The binder covered a patch of the putative transcriptional regulatory protein TcrX where loops and short strands met the beginning of a helix. This surface mixed basic and hydrophobic side chains with backbone groups available for hydrogen bonding.

Target sequence: MTDARILVVDDEPNIRDLLSTGLSFAGFQVKTVANGAATISAVLEEEPDLIILDVMLPDMNGFSVTKRLRGAGFTAPILFLTAKDGTEDKIEGLNAGGDDYVTKPFSLDEIVARAQAILRRTMQADEESVIRAGELSMDQDTHDVHVGKEAIELSPTEFKLLRYLMLNPNRVLSKAQILDHVWEYDFNGDAGIVESYISYLRRKIDPHTEESLIQTKRGFGYMLKVGKTA

Starting minibinder, 86 residues long: MSLKFGNFEIKAEFEDENRLRVSLRDEDDEEDYLIFYIDLDGDDGFEENIEKASEFAEEHGLDVNELMLKMSEASDLAYDEYKASQ

All structures and effects on binding were computed with a model, and none was measured.

Two helices and a strand of the binder met the target between its Asn170 and Met223, so every residue in that range belongs to TcrX. Each step made substitutions in the best design so far, called the incumbent, and was compared with it.

## Step 1: D29A and E47D

The binder's Asp29 lay in a loop with no lasting target contact, while Glu47, in the first helix, rested on the target's Ala176. Together, D29A and E47D seemed to leave predicted affinity about intact, and neither was kept. Ala29 made no steady contact either, and the shorter Asp47 only grazed Ser174 and Ala176, suggesting that glutamate's extra reach mattered little.

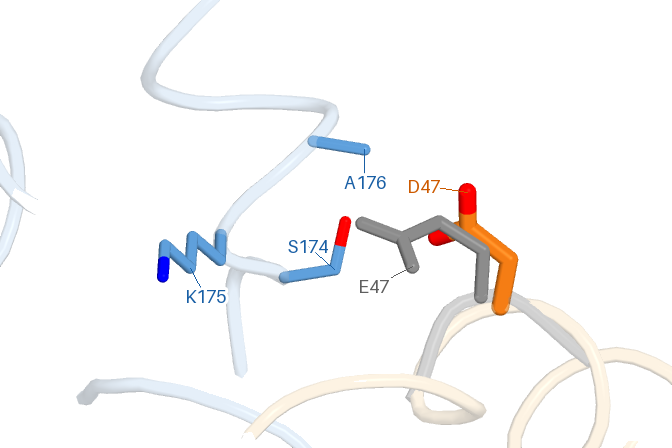
E47D beside target Ser174, Lys175 and Ala176, with the old side chain gray, the new one orange and target residues blue. Only one of the repeated predictions is pictured each time, with dashes for its possible hydrogen bonds; only those that persist from model to model count as bonds in the text.

## Step 2: E47R and D76A

E47R reversed the charge beside the target's Ala176, and D76A removed the second helix's salt bridge to its Arg218. Under this pair, the modelled interface became far weaker, and the incumbent stayed. The variant could not be placed reliably on the target. Losing two acids beside a basic surface was a plausible cause, but the blame could not be divided.

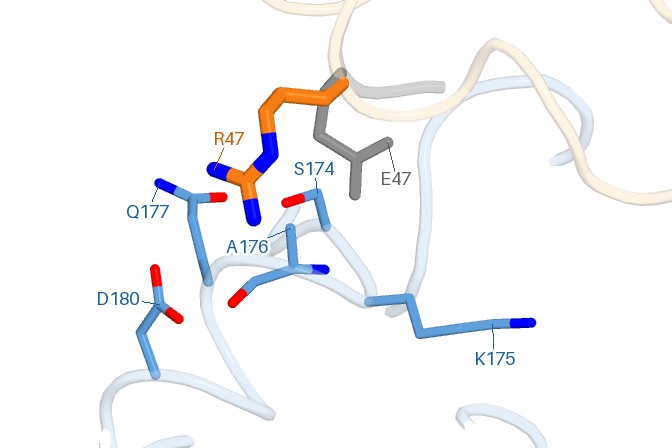
E47R laid onto the earlier design's pose, near target Ser174, Lys175, Ala176 and Gln177.

## Step 3: F46W and I50F

In the first helix, Phe46 touched the target's Gly219 and Phe220, and Ile50 touched its Ser174 and Phe220. With F46W and I50F introduced, predicted affinity rose sharply, and both were carried forward.

Trp46 kept the old contacts and added Thr216, Arg218 and Gly221. Phe50 lay against Val172, Ser174 and Gln177, and the binder's Glu47 gained a hydrogen bond to the Lys175 backbone. The larger side chains probably covered the surface more fully: glycines leave their backbone accessible to a broad, flat ring like tryptophan's.

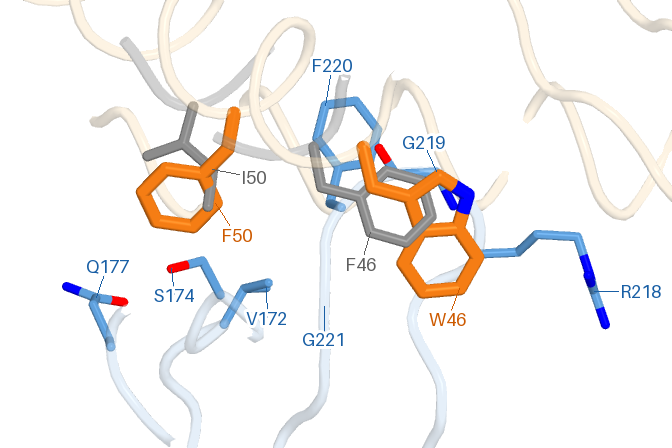
F46W and I50F with target Val172, Ser174, Gln177 and Arg218 through Gly221.

## Step 4: Y79V

Tyr79, in the second helix, had touched the target's Arg218 at the start but had no steady partner in the incumbent. The Y79V variant was a stronger predicted binder and became the incumbent. Val79 packed against Arg218, perhaps because a compact hydrophobic group fitted more easily along the arginine's carbon chain.

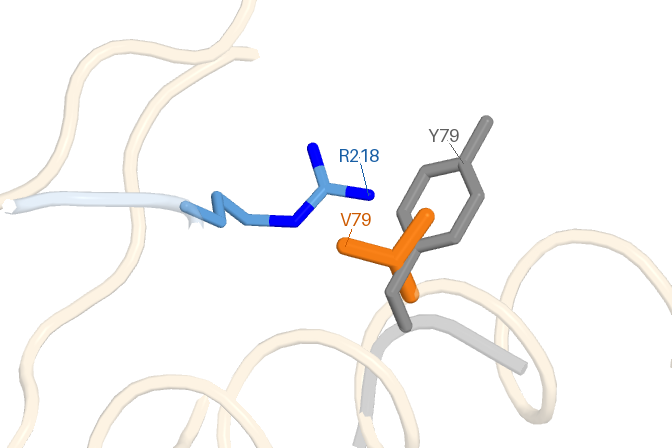
Y79V beside target Arg218.

## Step 5: W46Q and E47D

The binder's Trp46 covered Thr216 and Arg218 through Gly221, while Glu47 hydrogen-bonded to Ser174 and the backbone of Lys175 and Ala176. W46Q with E47D appeared to diminish computed affinity, and the pair was dropped. Gln46 reached only Gly219 and Phe220, and Asp47 held only Ala176. Either loss could have contributed.

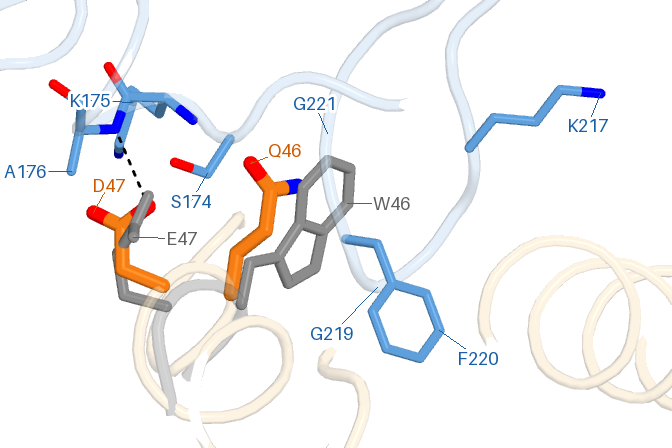
W46Q and E47D with target Ser174 through Ala176 and Gly219 through Gly221.

## Step 6: W46L

W46L changed only the tryptophan lying across the target's turn around Gly219. Under this substitution, the predicted interface became weaker, so Trp46 stayed. Leu46 touched just Gly219, and the binder's Asp43 lost contact with Lys175. Hydrophobicity alone apparently could not replace the ring's area.

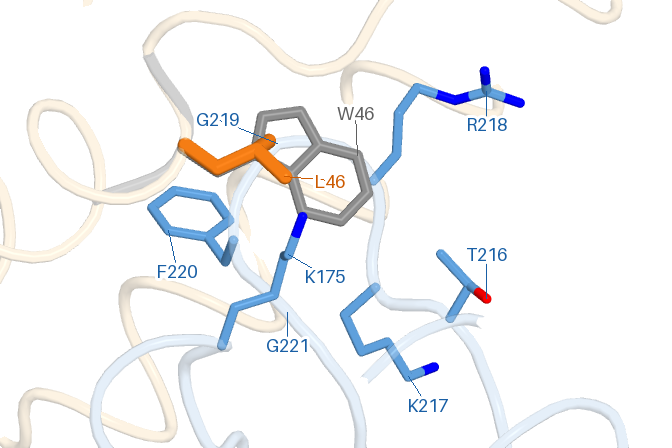
W46L near target Lys175 and Thr216 through Gly221.

## Step 7: F50I

F50I restored isoleucine where Phe50 lay against the target's Val172 and Ser174. With this reversal, modelled affinity fell, and Phe50 was retained. Ile50 touched Ser174 and Phe220 but missed Val172, and the binder's Glu47 lost its Lys175 hydrogen bond and its packing on Ala176. Phenylalanine thus helped in its own right, possibly by also seating its helix better.

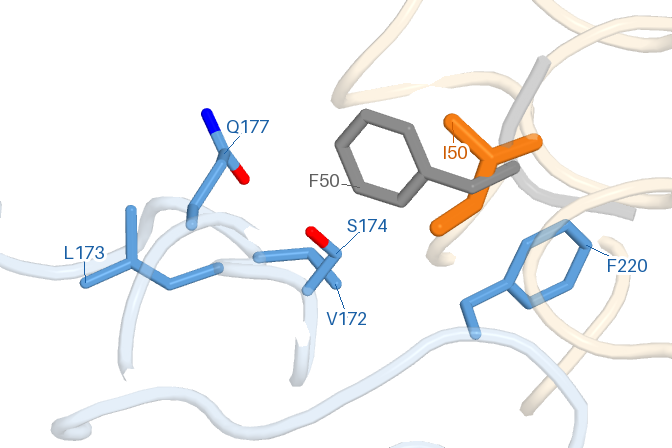
F50I among target Val172, Leu173, Ser174, Gln177 and Phe220.

## Step 8: D76G

The binder's Asp76 formed a salt bridge with the target's Arg218. The D76G variant was predicted to bind more weakly than the incumbent and was set aside. Gly76 had no stable contact, Trp46 lost Phe220, and the binder's Ser72 lost both Lys217 and its hydrogen bond to the Arg218 backbone. The missing charge probably mattered, though glycine may also have loosened the helix.

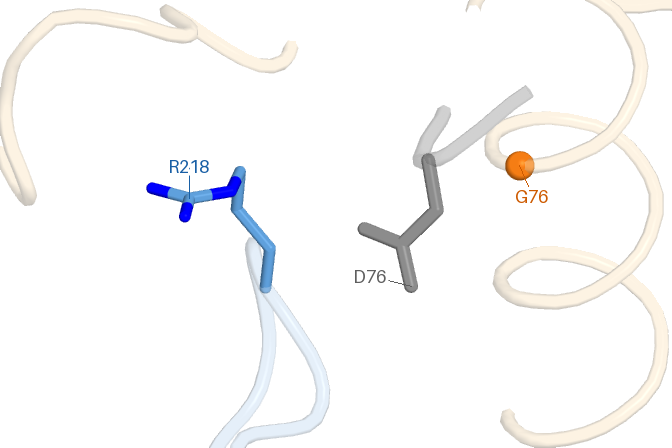
D76G beside target Arg218.

## Step 9: W46F and F50I

These substitutions reverted both the tryptophan over the target's Gly219 turn and the phenylalanine on its Val172 and Ser174. The pair seemed to diminish predicted affinity greatly and was rejected. Phe46 reached only Gly219 and Phe220, Ile50 traded Val172 for Phe220, and Glu47 again lost its bond to Lys175. The drop exceeded that of F50I alone, implying a separate contribution from tryptophan.

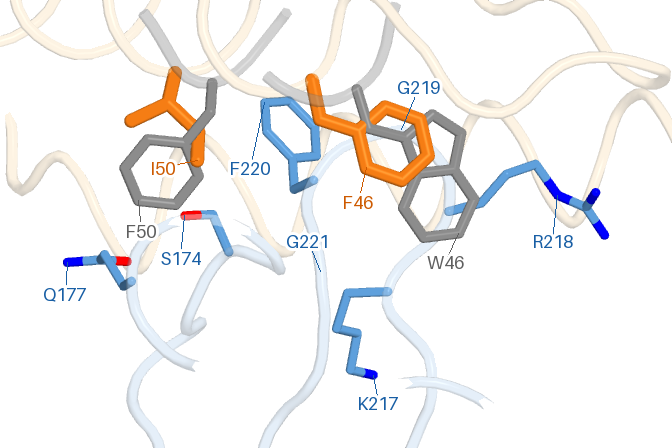
W46F and F50I with target Ser174, Gln177 and Lys217 through Gly221.

## Step 10: I38E

Ile38, in the binder's fourth strand, leaned on the target's Arg218 and Gly219. Under I38E, the modelled interface became neither clearly stronger nor weaker, and isoleucine stayed. Glu38 kept both contacts without forming a salt bridge, while the binder's Ser75 gained contact with Arg218. Simply placing an acid near an arginine apparently brought no net benefit.

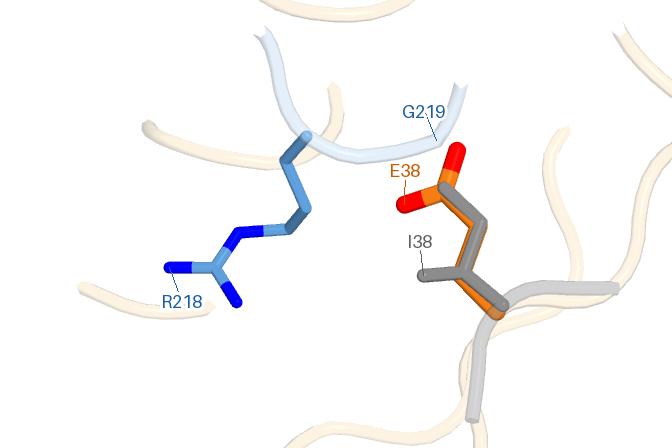
I38E beside target Arg218 and Gly219.

## Step 11: W46F and M68L

Trp46 spanned the target's Gly219 turn, and Met68, in the second helix, touched its Val172 and Phe220. With W46F and M68L introduced, computed affinity fell steeply, and neither was kept. Phe46 gained Lys175 but lost Thr216, Arg218 and Gly221, whereas Leu68 kept methionine's partners. This pointed toward the smaller ring, although a cost from leucine could not be excluded.

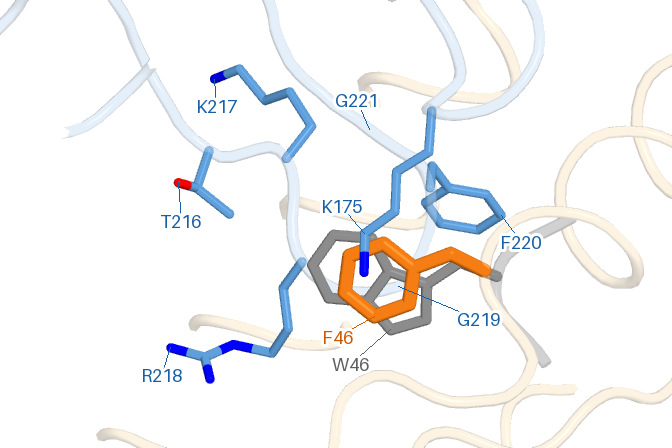
W46F near target Lys175 and Thr216 through Gly221.

## Step 12: F36I and E47D

Phe36, in the fourth strand, touched the target's Phe220, and Glu47 hydrogen-bonded to its Ser174, Lys175 and Ala176. The variant with F36I and E47D was a stronger predicted binder than the incumbent and replaced it.

Ile36 still met Phe220. Asp47 gave up Ser174 but kept both backbone hydrogen bonds and packed against Lys175 as well as Ala176. These target residues begin a helix, where free backbone NH groups often welcome a carboxylate. E47D was never tested alone, however, and its earlier pairings had brought no gain, so neither substitution could claim the credit.

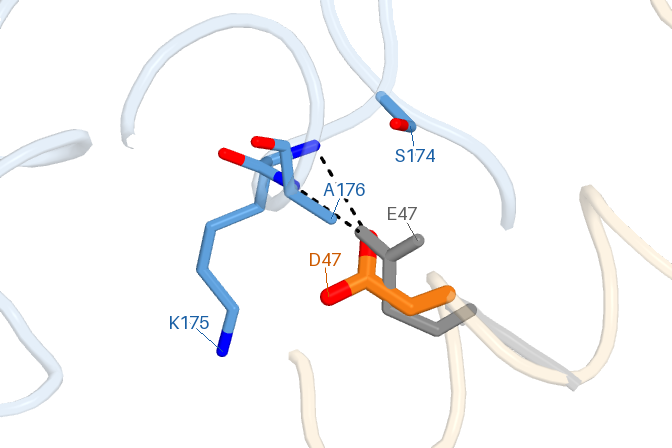
E47D against target Ser174, Lys175 and Ala176.

## Step 13: S72W and S75E

In the second helix, Ser72 touched the target's Lys217 and Phe220 and hydrogen-bonded to the backbone of Arg218, a residue Ser75 only brushed. S72W with S75E appeared to lower predicted affinity, leaving the incumbent in place.

Trp72 contacted all three residues but lacked the hydrogen bond. Glu75 formed a salt bridge with Arg218 while Asp76 lost its own. Trp46 gained Lys175 and Tyr222, and Asp47 stopped packing on Lys175. The new contacts probably failed to repay the polar ones displaced.

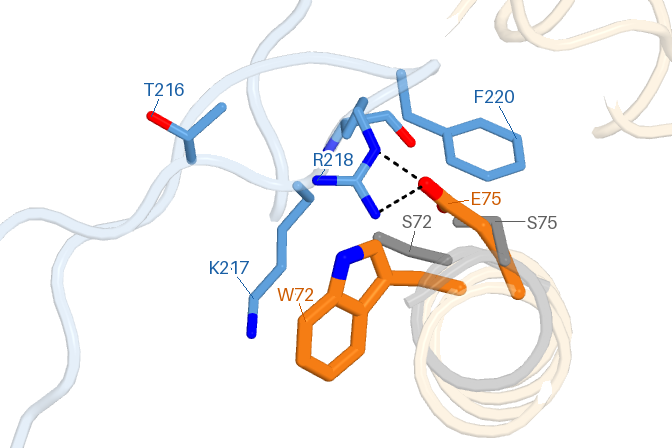
S72W and S75E with target Thr216, Lys217, Arg218 and Phe220.

## Step 14: F50H and S75D

The binder's Phe50 now covered Val172, Leu173, Ser174 and Gln177, while Ser75 skimmed Arg218. Under F50H and S75D, the computed interface became weaker, and both were discarded. His50 hydrogen-bonded to the Val172 backbone but packed only against Ser174. Asp75 formed a salt bridge with Arg218, while Ser72 lost its backbone bond and its Lys217 contact. Reduced packing, the disturbed serine or both may have outweighed the new bonds.

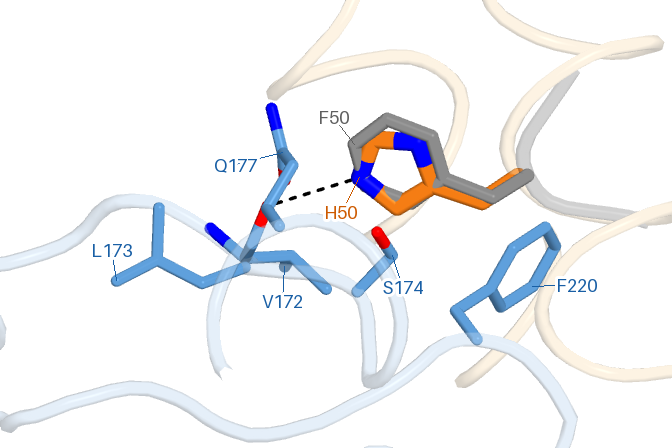
F50H among target Val172, Leu173, Ser174, Gln177 and Phe220.

## Step 15: S72M

S72M replaced only the serine that touched the target's Lys217 and Phe220 and bonded to its Arg218 backbone. With methionine introduced, predicted affinity fell, so serine stayed. Met72 touched all three residues and Trp46 gained Tyr222, but the hydrogen bond disappeared, as did Asp47's packing on Lys175. As with Trp72, bulk seemed a poor exchange for a well-placed hydroxyl.

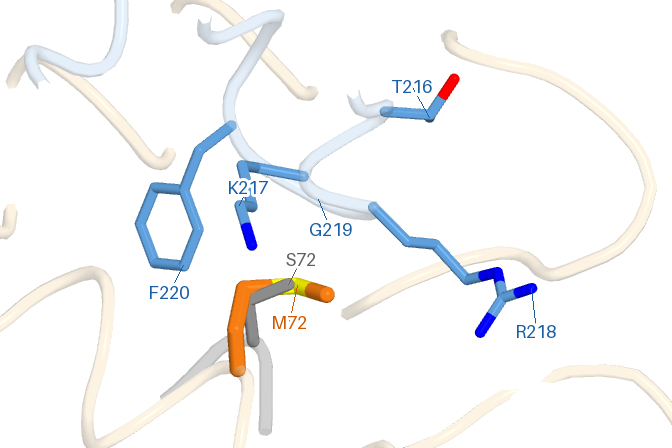
S72M beside target Thr216 through Phe220.

## Step 16: F50L

Phe50 lay across the target's Val172, Leu173, Ser174 and Gln177. The F50L variant was a weaker binder than the incumbent in the model and was not kept. Leu50 reached only Ser174, and the binder's Asp47 lost its hold on Lys175. Like isoleucine and histidine, leucine probably covered too little of this patch.

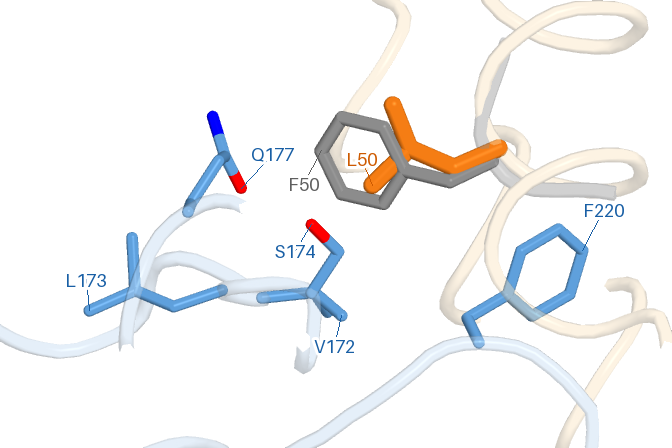
F50L among target Val172, Leu173, Ser174, Gln177 and Phe220.

## What the predictions favored

The best design came from step 12. It carried F36I, F46W, E47D, I50F and Y79V, had a confidently modelled interface, and was predicted to bind far better than the start.

Final sequence: MSLKFGNFEIKAEFEDENRLRVSLRDEDDEEDYLIIYIDLDGDDGWDENFEKASEFAEEHGLDVNELMLKMSEASDLAVDEYKASQ

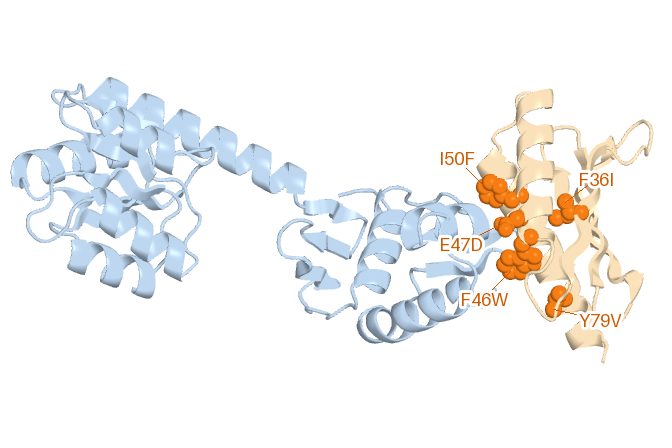
The final complex, with the target pale blue, the binder pale orange and side chains that differ from the start as orange spheres.

On the binder's first helix, the predictions favored tryptophan at 46 over the target's Gly219 turn and phenylalanine at 50 beside its Val172 and Ser174. Either acid at 47 could bond to the backbone of Lys175 and Ala176. On the second helix, they favored serine at 72, aspartate at 76 and valine at 79, which met the target's Arg218 through a backbone hydrogen bond, a salt bridge and packing, respectively.

The binder's Ile36, Met68 and Met71 surrounded the target's Phe220, Leu69 lay on Val172, and Asn49 and Asn65 bonded to target backbone, although none of these was tested individually. Position 38 accepted isoleucine or glutamate. The predictions argued against smaller side chains at 46 or 50, bulk at 72 and removal of the acid at 76. Arginine at 47 and acids at 75 also warranted caution, though they were only tried alongside other substitutions.